Biochemist: The target is a histidine kinase from Cyanophyceae, possibly a single domain of it: MLRILTIEDEENIRDTIVETLSMEGFEVIQAENGKVGLKLAQKHLPDLILCDVLMPELDGYDVLRQLNQNRQTQGIPFIFLTAKDTSDDFRYGMNLGANDYLMKPFTTQELVMAVKSRLQRYRME

The starting nanobody, numbered sequentially along its chain, is: QVQLVESGGGLVQAGGSLRLSCAASGITFSGSIVAWYRQDPGKQRALVARINLNGGTYYDDSVKGRFTISRDNAKNTVHLQMNSLKPEDTAVYYCNAYDYPKFENYWGQGTQVTVSS

Backbone model:
């Protein structure tokens, strides 16, 4: 099965992601913070990572940087989960052109489309 | 039209070895995520081993160092080499493939592995 790691500190959002993606036939691995997320990414080698941008201690950018330092985890498709508070800073989007965003709050359709669109782009690389 | 067929299961004594095979028709394993799952009666299937699109392998902690997943693209087959078998490894083993072009999971019908003490 296709396996997705979600790194999200908010339990309700994490539960919504798990339910939605499991109904689409994906397996979901959960991490509640960046440190756990990195450990699980290295252990499981998931096919895609959803990671919250703003987290205490180890944020989503720190997670992506560390994944890129490991040959086994570099290049895993990576989507940032972001809040509305960064809507005016398009620099994040331009600097992250190789990775996708998903803005919170999101619908089930937006989540599924973001995941499938990123996977399709990776397939073509 | 996609079909996965497992073979190589059976009865073996503890400490023995088995080699499971999975042959596919209607898909090509070279472009697929491939895995082996196992299931005890009345329980959910559990991931045993997998190969991702990049050739990276995952093993469950209970089988790491004893089991090896491999893919033979020329024969369009996937294998699970199971060494140092334990009674706890007794289960029905299922071949799984994720067809990336179609975003679809395919399952075999399973093969029984029984490890006697």
């Amino acid at each position: 099965m296709l396996r997705i790691l979600t790194i999200e500190d908010e339990e309700n959002i994490r539960d919504t992601i798990v339910e939605t993606l499991s109904m689409e036939g994906f397996e979901v691995i959960q991490a509640e913070n960046g440190k756990v997320g990195l450990k699980l990414a290295q252990k499981h080698l998931p096919d895609l990572i959803l990671c919250d941008v703003l987290m205490p201690e180890l944020d989503g950018y720190d997670v992506l940087r560390q994944l890129n330092q490991n040959r086994q985890t570099q290049g895993i498709p990576f989507i940032f989960l972001t809040a509305k508070d960064t809507s005016d800073d398009f620099r994040y989007g331009m600097n992250l052109g190789a990775n996708d965003y998903l803005m919170k709050p999101f619908t089930t359709q937006e989540l599924v489309m973001a995941v499938k669109s990123r996977l399709q782009r990776y397939r073509m690389e | 039209q996609v079909q996965l067929v497992e073979s190589g299961g059976g009865l073996v004594q503890a400490g023995g070895s088995l080699r499971l095979s999975c042959a596919a028709s209607g898909i090509t394993f070279s472009g697929s995520i491939v895995a082996w799952y196992r299931q005890d009666p009345g329980k959910q299937r559990a991931l045993v081993a997998r190969i991702n699109l990049n050739g990276g392998t995952y093993y469950d902690d209970s089988v790491k160092g004893r089991f090896t997943i491999s893919r033979d693209n020329a024969k369009n087959t996937v294998h699970l080499q199971m060494n140092s078998l334990k009674p706890e490894d007794t289960a029905v083993y299922y071949c799984n493939a994720y067809d990336y072009p179609k975003f679809e999971n395919y399952w075999g019908q399973g093969t029984q592995v029984t490890v006697s003490s």

Structural biologist: Every structure and binding effect we discuss is predicted by computation, not measured.

Biochemist: What does G31D/Y98F do in the first round?

Structural biologist: Binder Gly31, in CDR1, has no steady partner, while Tyr98, in CDR3, rests against target Met1 and Leu2. Predicted binding is stronger, and both replacements are kept. Phe98 retains only the Leu2 contact, and Asp31 finds no lasting one. A less polar ring may suit this hydrophobic spot, but the contacts don't explain the gain.

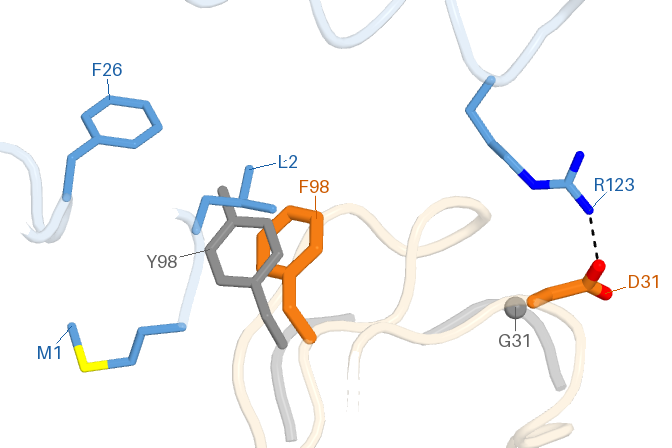
Y98F/G31D is shown with target Met1, Leu2, Phe26 and Arg123, with old side chains gray, new ones orange and target residues blue. Only one of the repeated predictions is pictured each time, with dashes for its possible hydrogen bonds; only those that persist from model to model count as bonds in the text.

Biochemist: What about D31R/N105Q?

Structural biologist: Binder Asp31 is unpaired, and Asn105 in CDR3 touches target Met1. The variant is less likely to bind, by the model, and is dropped. Arg31 and Gln105 hydrogen-bond to the target backbone at Tyr122 and Met1, respectively, but binder Phe103 leaves target Lys116. The new bonds may not repay that lost packing.

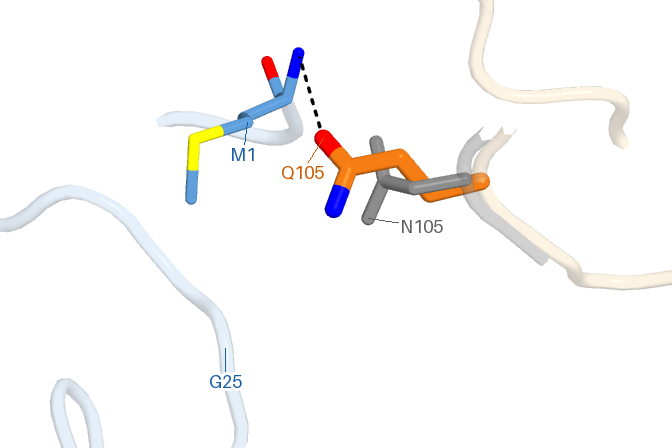
N105Q is shown with target Met1 and Gly25.

Biochemist: And N54R/P101V?

Structural biologist: Binder Asn54, in CDR2, only grazes target Tyr122, as Pro101 in CDR3 does target Arg123. Predicted binding is stronger, making this the best design so far. Arg54 lies against Tyr122 and hydrogen-bonds to its backbone, while Val101 stays peripheral. Arginine's reach may help, though either replacement could be responsible.

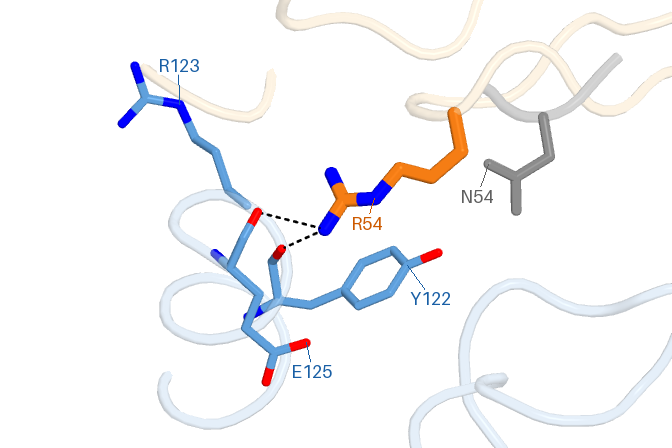
N54R is shown with target Tyr122, Arg123 and Glu125.

Biochemist: How does R54K/T57I compare?

Structural biologist: Binder Arg54 holds target Tyr122, and Thr57 in CDR2 brushes target Leu45. Predicted binding is about the same, so neither replacement is kept. Lys54 touches Tyr122 without the backbone bond, and Ile57 remains marginal. A new bond from binder Asn52 to the Leu45 backbone may compensate.

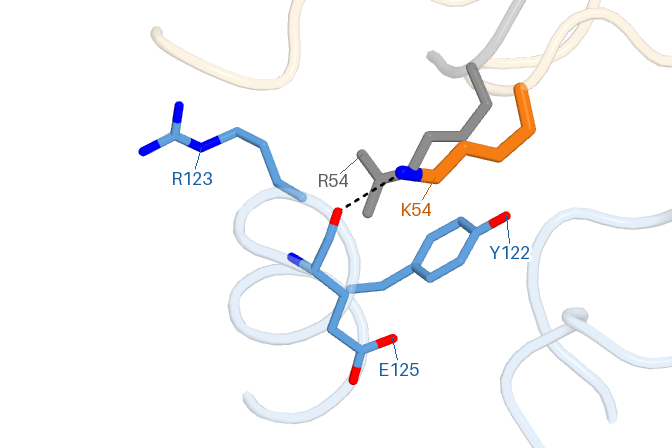
R54K is shown with target Tyr122, Arg123 and Glu125.

Biochemist: What happens with L53V/R54G?

Structural biologist: Both CDR2 residues lean on target Tyr122, and binder Leu53 also meets target Arg123. Predicted binding is much weaker. Val53 scarcely reaches Arg123, and Gly54 has no stable contact. Shortening both side chains probably removes the loop's grip on this helix.

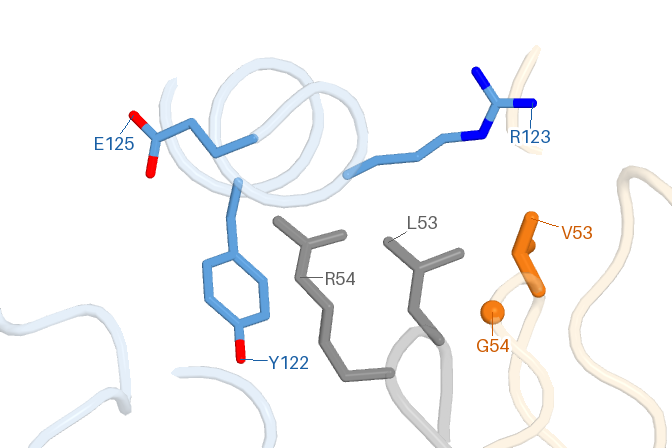
L53V/R54G is shown with target Tyr122, Arg123 and Glu125.

Biochemist: And with I33P/Y58I?

Structural biologist: Binder Ile33, in CDR1, touches target Leu2 and Asp47, and Tyr58 in CDR2 touches target His44. By the model, the variant is about as likely to bind, and it is set aside. Pro33 keeps only Leu2, while Ile58 meets target His44 and Leu45, so gains and losses in packing may cancel.

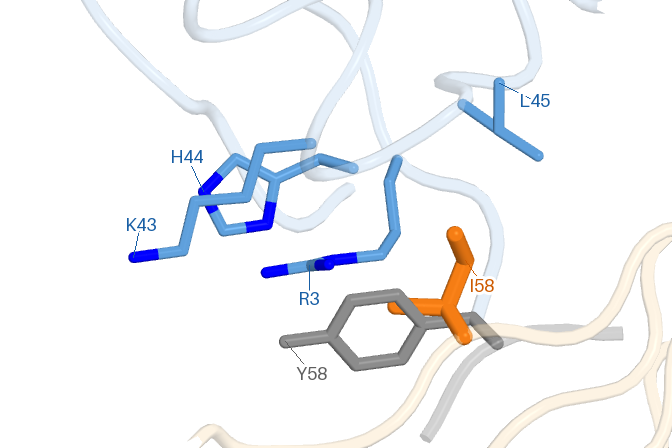
Y58I is shown with target Arg3, Lys43, His44 and Leu45.

Biochemist: What does R54K/V101P give?

Structural biologist: Binder Arg54 bonds to the backbone of target Tyr122, and Val101 skims target Arg123. This time predicted binding is weaker. Lys54 hydrogen-bonds to Tyr122 but no longer to its backbone, Pro101 stays marginal, and binder Leu53 loses both target residues. Since lysine is tolerated alongside T57I, either proline costs something here or Ile57 offsets a penalty there.

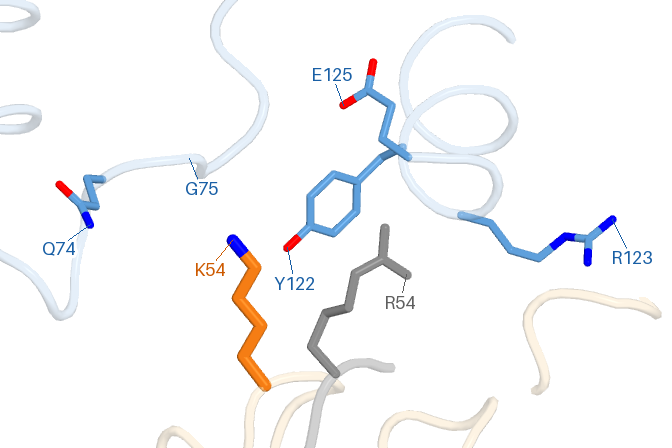
R54K is shown with target Gln74, Gly75, Tyr122, Arg123 and Glu125.

Biochemist: How about L53Q/Y58E?

Structural biologist: Binder Leu53 sits against target Tyr122 and Arg123, and Tyr58 against target His44. The variant is far less likely to bind, by the model. Glu58 gains a salt bridge to target Arg3 and a hydrogen bond to His44, yet Gln53 hardly meets Tyr122, and binder Arg54 loses its backbone bond there. Lost hydrophobic packing plausibly outweighs the polar gains.

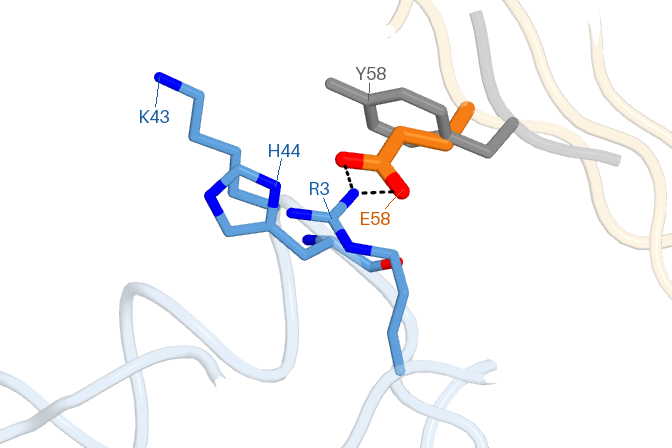
Y58E is shown with target Arg3, Lys43 and His44.

Biochemist: And D31E/Y58A?

Structural biologist: In the best design so far, Asp31 has a salt bridge to target Arg123, and Tyr58 meets target His44. Predicted binding is essentially unchanged, so that design stands. Glu31 preserves the bridge and Ala58 still touches His44, suggesting that the ring at position 58 is dispensable.

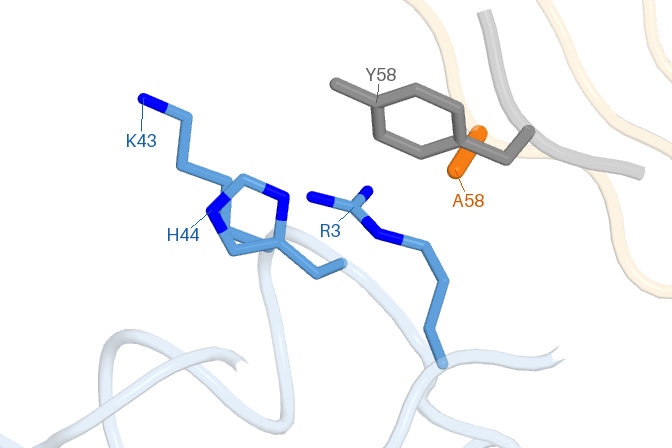
Y58A is shown with target Arg3, Lys43 and His44.

Biochemist: What comes of N52T/T57I?

Structural biologist: In the binder's CDR2, Asn52 lightly touches target Asp47, and Thr57 target Leu45. The variant is more likely to bind, by the model, and both replacements carry forward. The new side chains make only glancing contacts, but binder Arg50 gains a bond to the Leu45 backbone, and binder Tyr58 reaches target Lys43. The pair may act indirectly, by settling the loop.

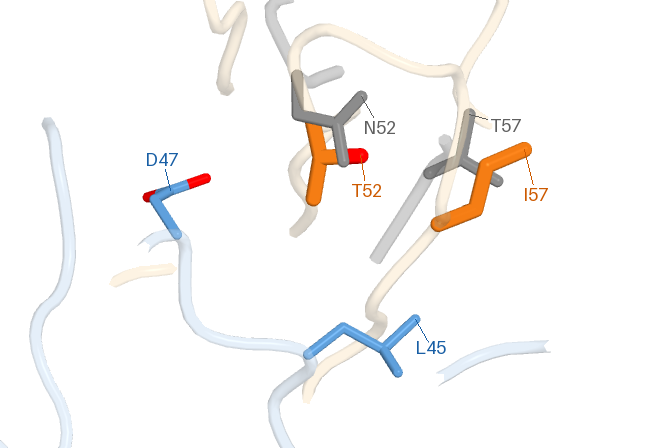
N52T/T57I is shown with target Leu45 and Asp47.

Biochemist: How does I33Y/N105Y fare?

Structural biologist: Binder Ile33 contacts target Leu2 and Asp47, and Asn105 contacts target Met1. Predicted binding is weaker than for the best design so far. Both tyrosines add packing and backbone bonds around the target's N-terminus, but binder Arg50, Asn96 and Phe98 each lose a contact with Met1. The bulky rings may crowd out existing partners.

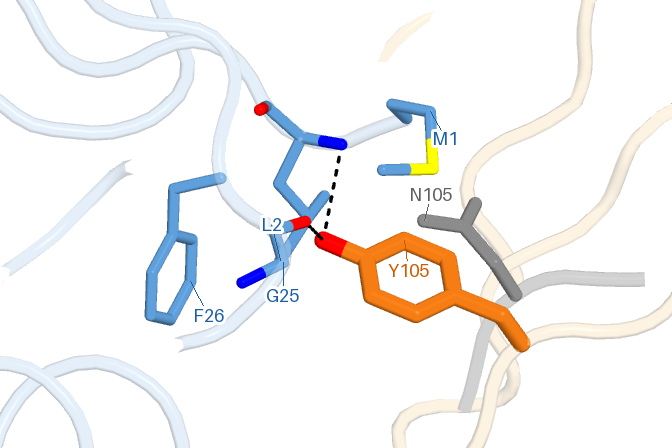
N105Y is shown with target Met1, Leu2, Gly25 and Phe26.

Biochemist: What about G56V/F103E?

Structural biologist: Binder Gly56, in CDR2, just reaches target Leu45, while Phe103 in CDR3 nestles among target Phe26, Lys116, Leu119 and Gln120. By the model, this variant is much less likely to bind. It cannot be placed reliably, so its contacts are unknown. A charge in that largely hydrophobic patch could be costly, as could valine in a turn that may need glycine.

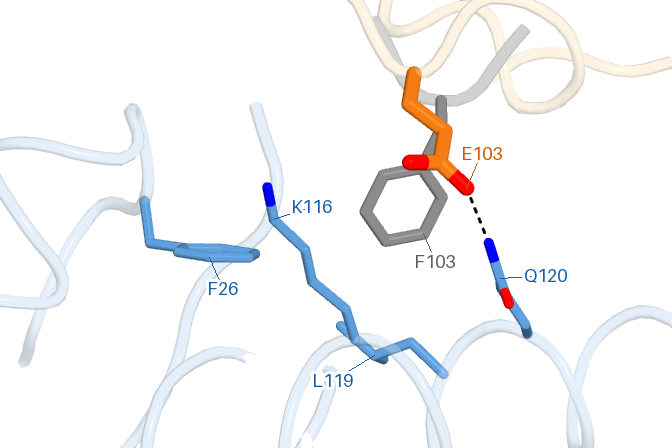
F103E is shown with target Phe26, Lys116, Leu119 and Gln120.

Biochemist: And R54K/Y100R?

Structural biologist: Binder Arg54 bonds to the target backbone at Tyr122 and Glu125, and Tyr100 in CDR3 lies on target Leu119 and Arg123. Predicted binding is far weaker. Lys54 shifts to target Gln74 and Gly75, while Arg100 touches target Met124 and bonds to the backbone at Gln120 and Tyr122. These contacts probably cannot replace the original hold on the helix.

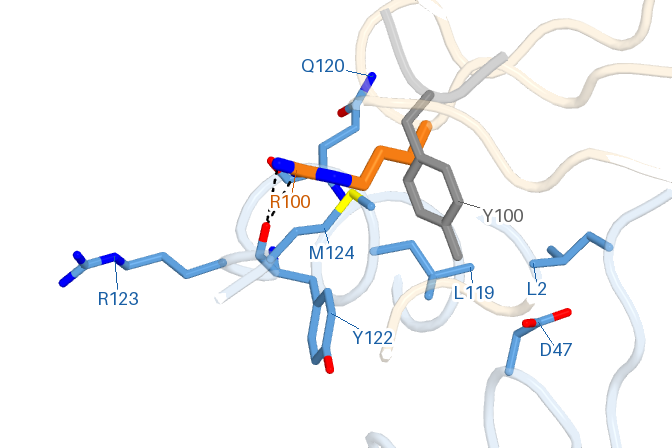
Y100R is shown with target Leu119, Gln120, Tyr122, Arg123 and Met124.

Biochemist: What does N96T/F98H do?

Structural biologist: In the binder's CDR3, Asn96 touches target Met1 and bonds to its backbone, while Phe98 covers target Met1 and Leu2. The result is much weaker predicted binding, with no trustworthy arrangement of the complex. Threonine may be too short for that bond, and histidine too polar for that surface.

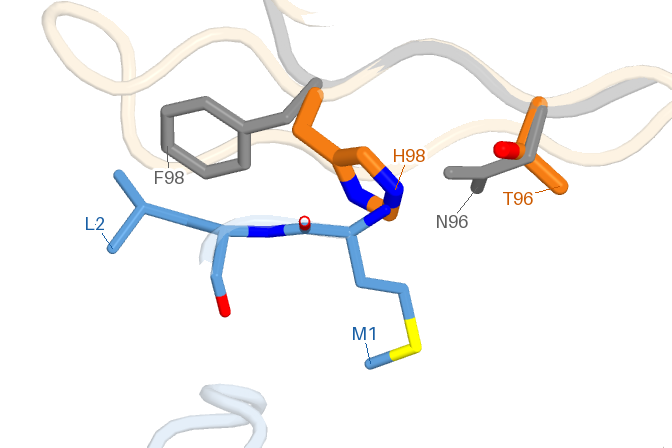
N96T/F98H is overlaid on the earlier design's pose, with target Met1 and Leu2.

Biochemist: How about T52R/V101D?

Structural biologist: Binder Thr52 grazes target Leu45 and Asp47, and Val101 grazes target Arg123. This design is less likely to bind, by the model. Arg52 settles against Leu45 and Asp101 forms a salt bridge with Arg123, while binder Ile33 loses Asp47. Stripping water from the new charges may cost more than their contacts return.

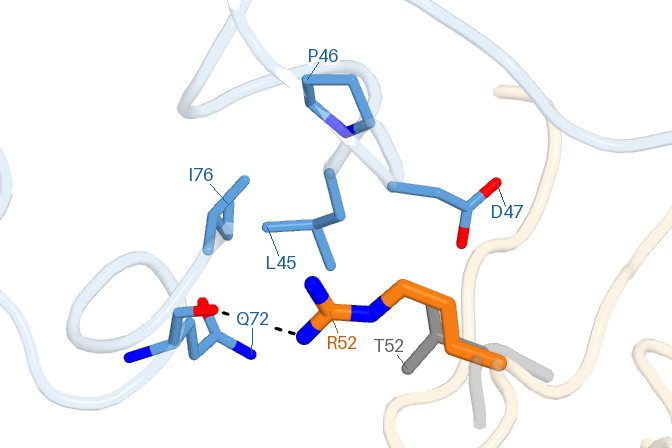
T52R is shown with target Leu45, Pro46, Asp47, Gln72 and Ile76.

Biochemist: And R50S/T52F?

Structural biologist: Binder Arg50, in CDR2, forms a salt bridge with target Asp47, lies against target Arg3 and bonds to the target backbone at Met1 and Leu45. Binder Thr52 sits at the edge of Leu45 and Asp47. Predicted binding is far weaker, and the nanobody's placement is uncertain. Serine probably cannot sustain arginine's network, though phenylalanine's bulk may also interfere.

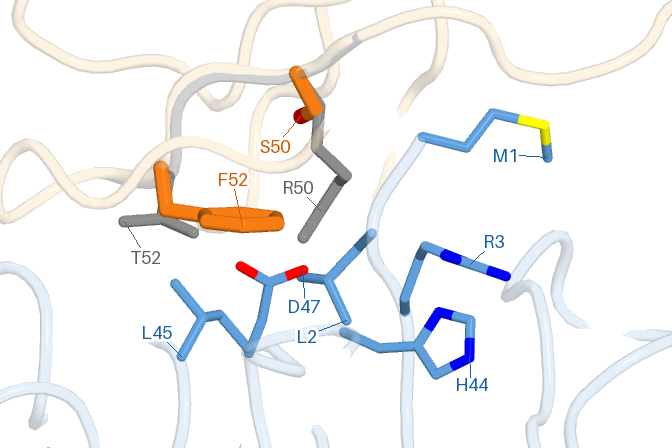
R50S/T52F is overlaid on the earlier design's pose, with target Met1, Arg3, Leu45 and Asp47.

Biochemist: What happens with L53Y/F98V?

Structural biologist: Binder Leu53 rests on target Tyr122, and Phe98 on target Met1 and Leu2. Here predicted binding is weaker. Tyr53 moves to target Arg123, Val98 keeps both partners, and binder Arg50 loses its bond to target Leu45. Leaving Tyr122, or covering the N-terminus with a smaller side chain, could account for it.

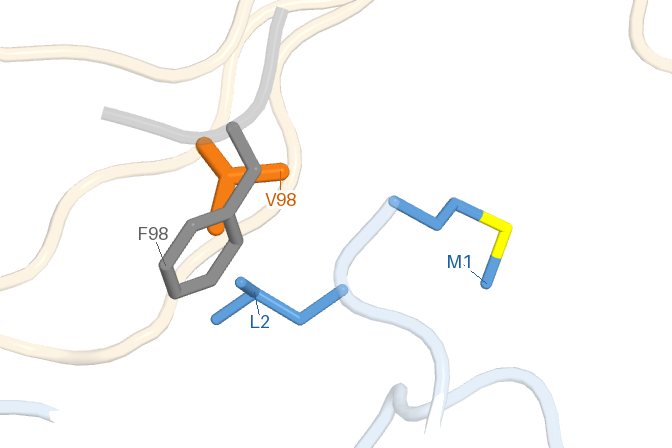
F98V is shown with target Met1 and Leu2.

Biochemist: Which design is best overall?

Structural biologist: The one from round ten, carrying G31D/N52T/N54R/T57I/Y98F/P101V. Its interface is confidently modelled, and its predicted binding is much stronger than the starting nanobody's. Its sequence is: QVQLVESGGGLVQAGGSLRLSCAASGITFSDSIVAWYRQDPGKQRALVARITLRGGIYYDDSVKGRFTISRDNAKNTVHLQMNSLKPEDTAVYYCNAFDYVKFENYWGQGTQVTVSS

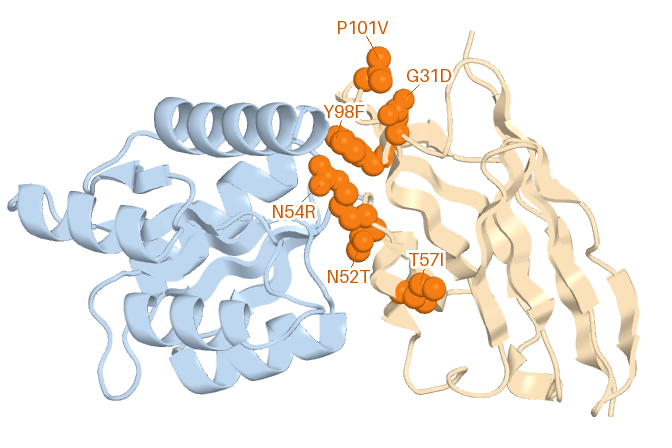
The whole final complex shows the target in pale blue and the binder in pale orange, with side chains that differ from the start as orange spheres.

Biochemist: What does this target want from a binder?

Structural biologist: The replacements come in pairs, so individual preferences are inferred. The predictions favor enclosing target Met1 and Leu2 with binder Ile33, Asn96, Phe98 and Asn105, a mix of hydrophobic and compact polar side chains, supported by framework Tyr37 and Trp107. Beside them, binder Arg50 supplies a long, positive partner for target Asp47, and framework Asp61 pairs with target Lys43.

Along the target helix from Lys116 to Arg123, they favor aromatic rings at binder positions 100 and 103, leucine at 53, and arginine at 54 to reach the backbone. Binder Thr52 and Ile57 are favored together, while position 58 tolerates smaller nonpolar residues and 31 accepts either acid.

The predictions argue against shortening 53 and 54 together, charging the aromatic positions, or crowding the target's N-terminus with extra rings. Added hydrogen bonds and salt bridges repeatedly fail to strengthen predicted binding when established packing is lost.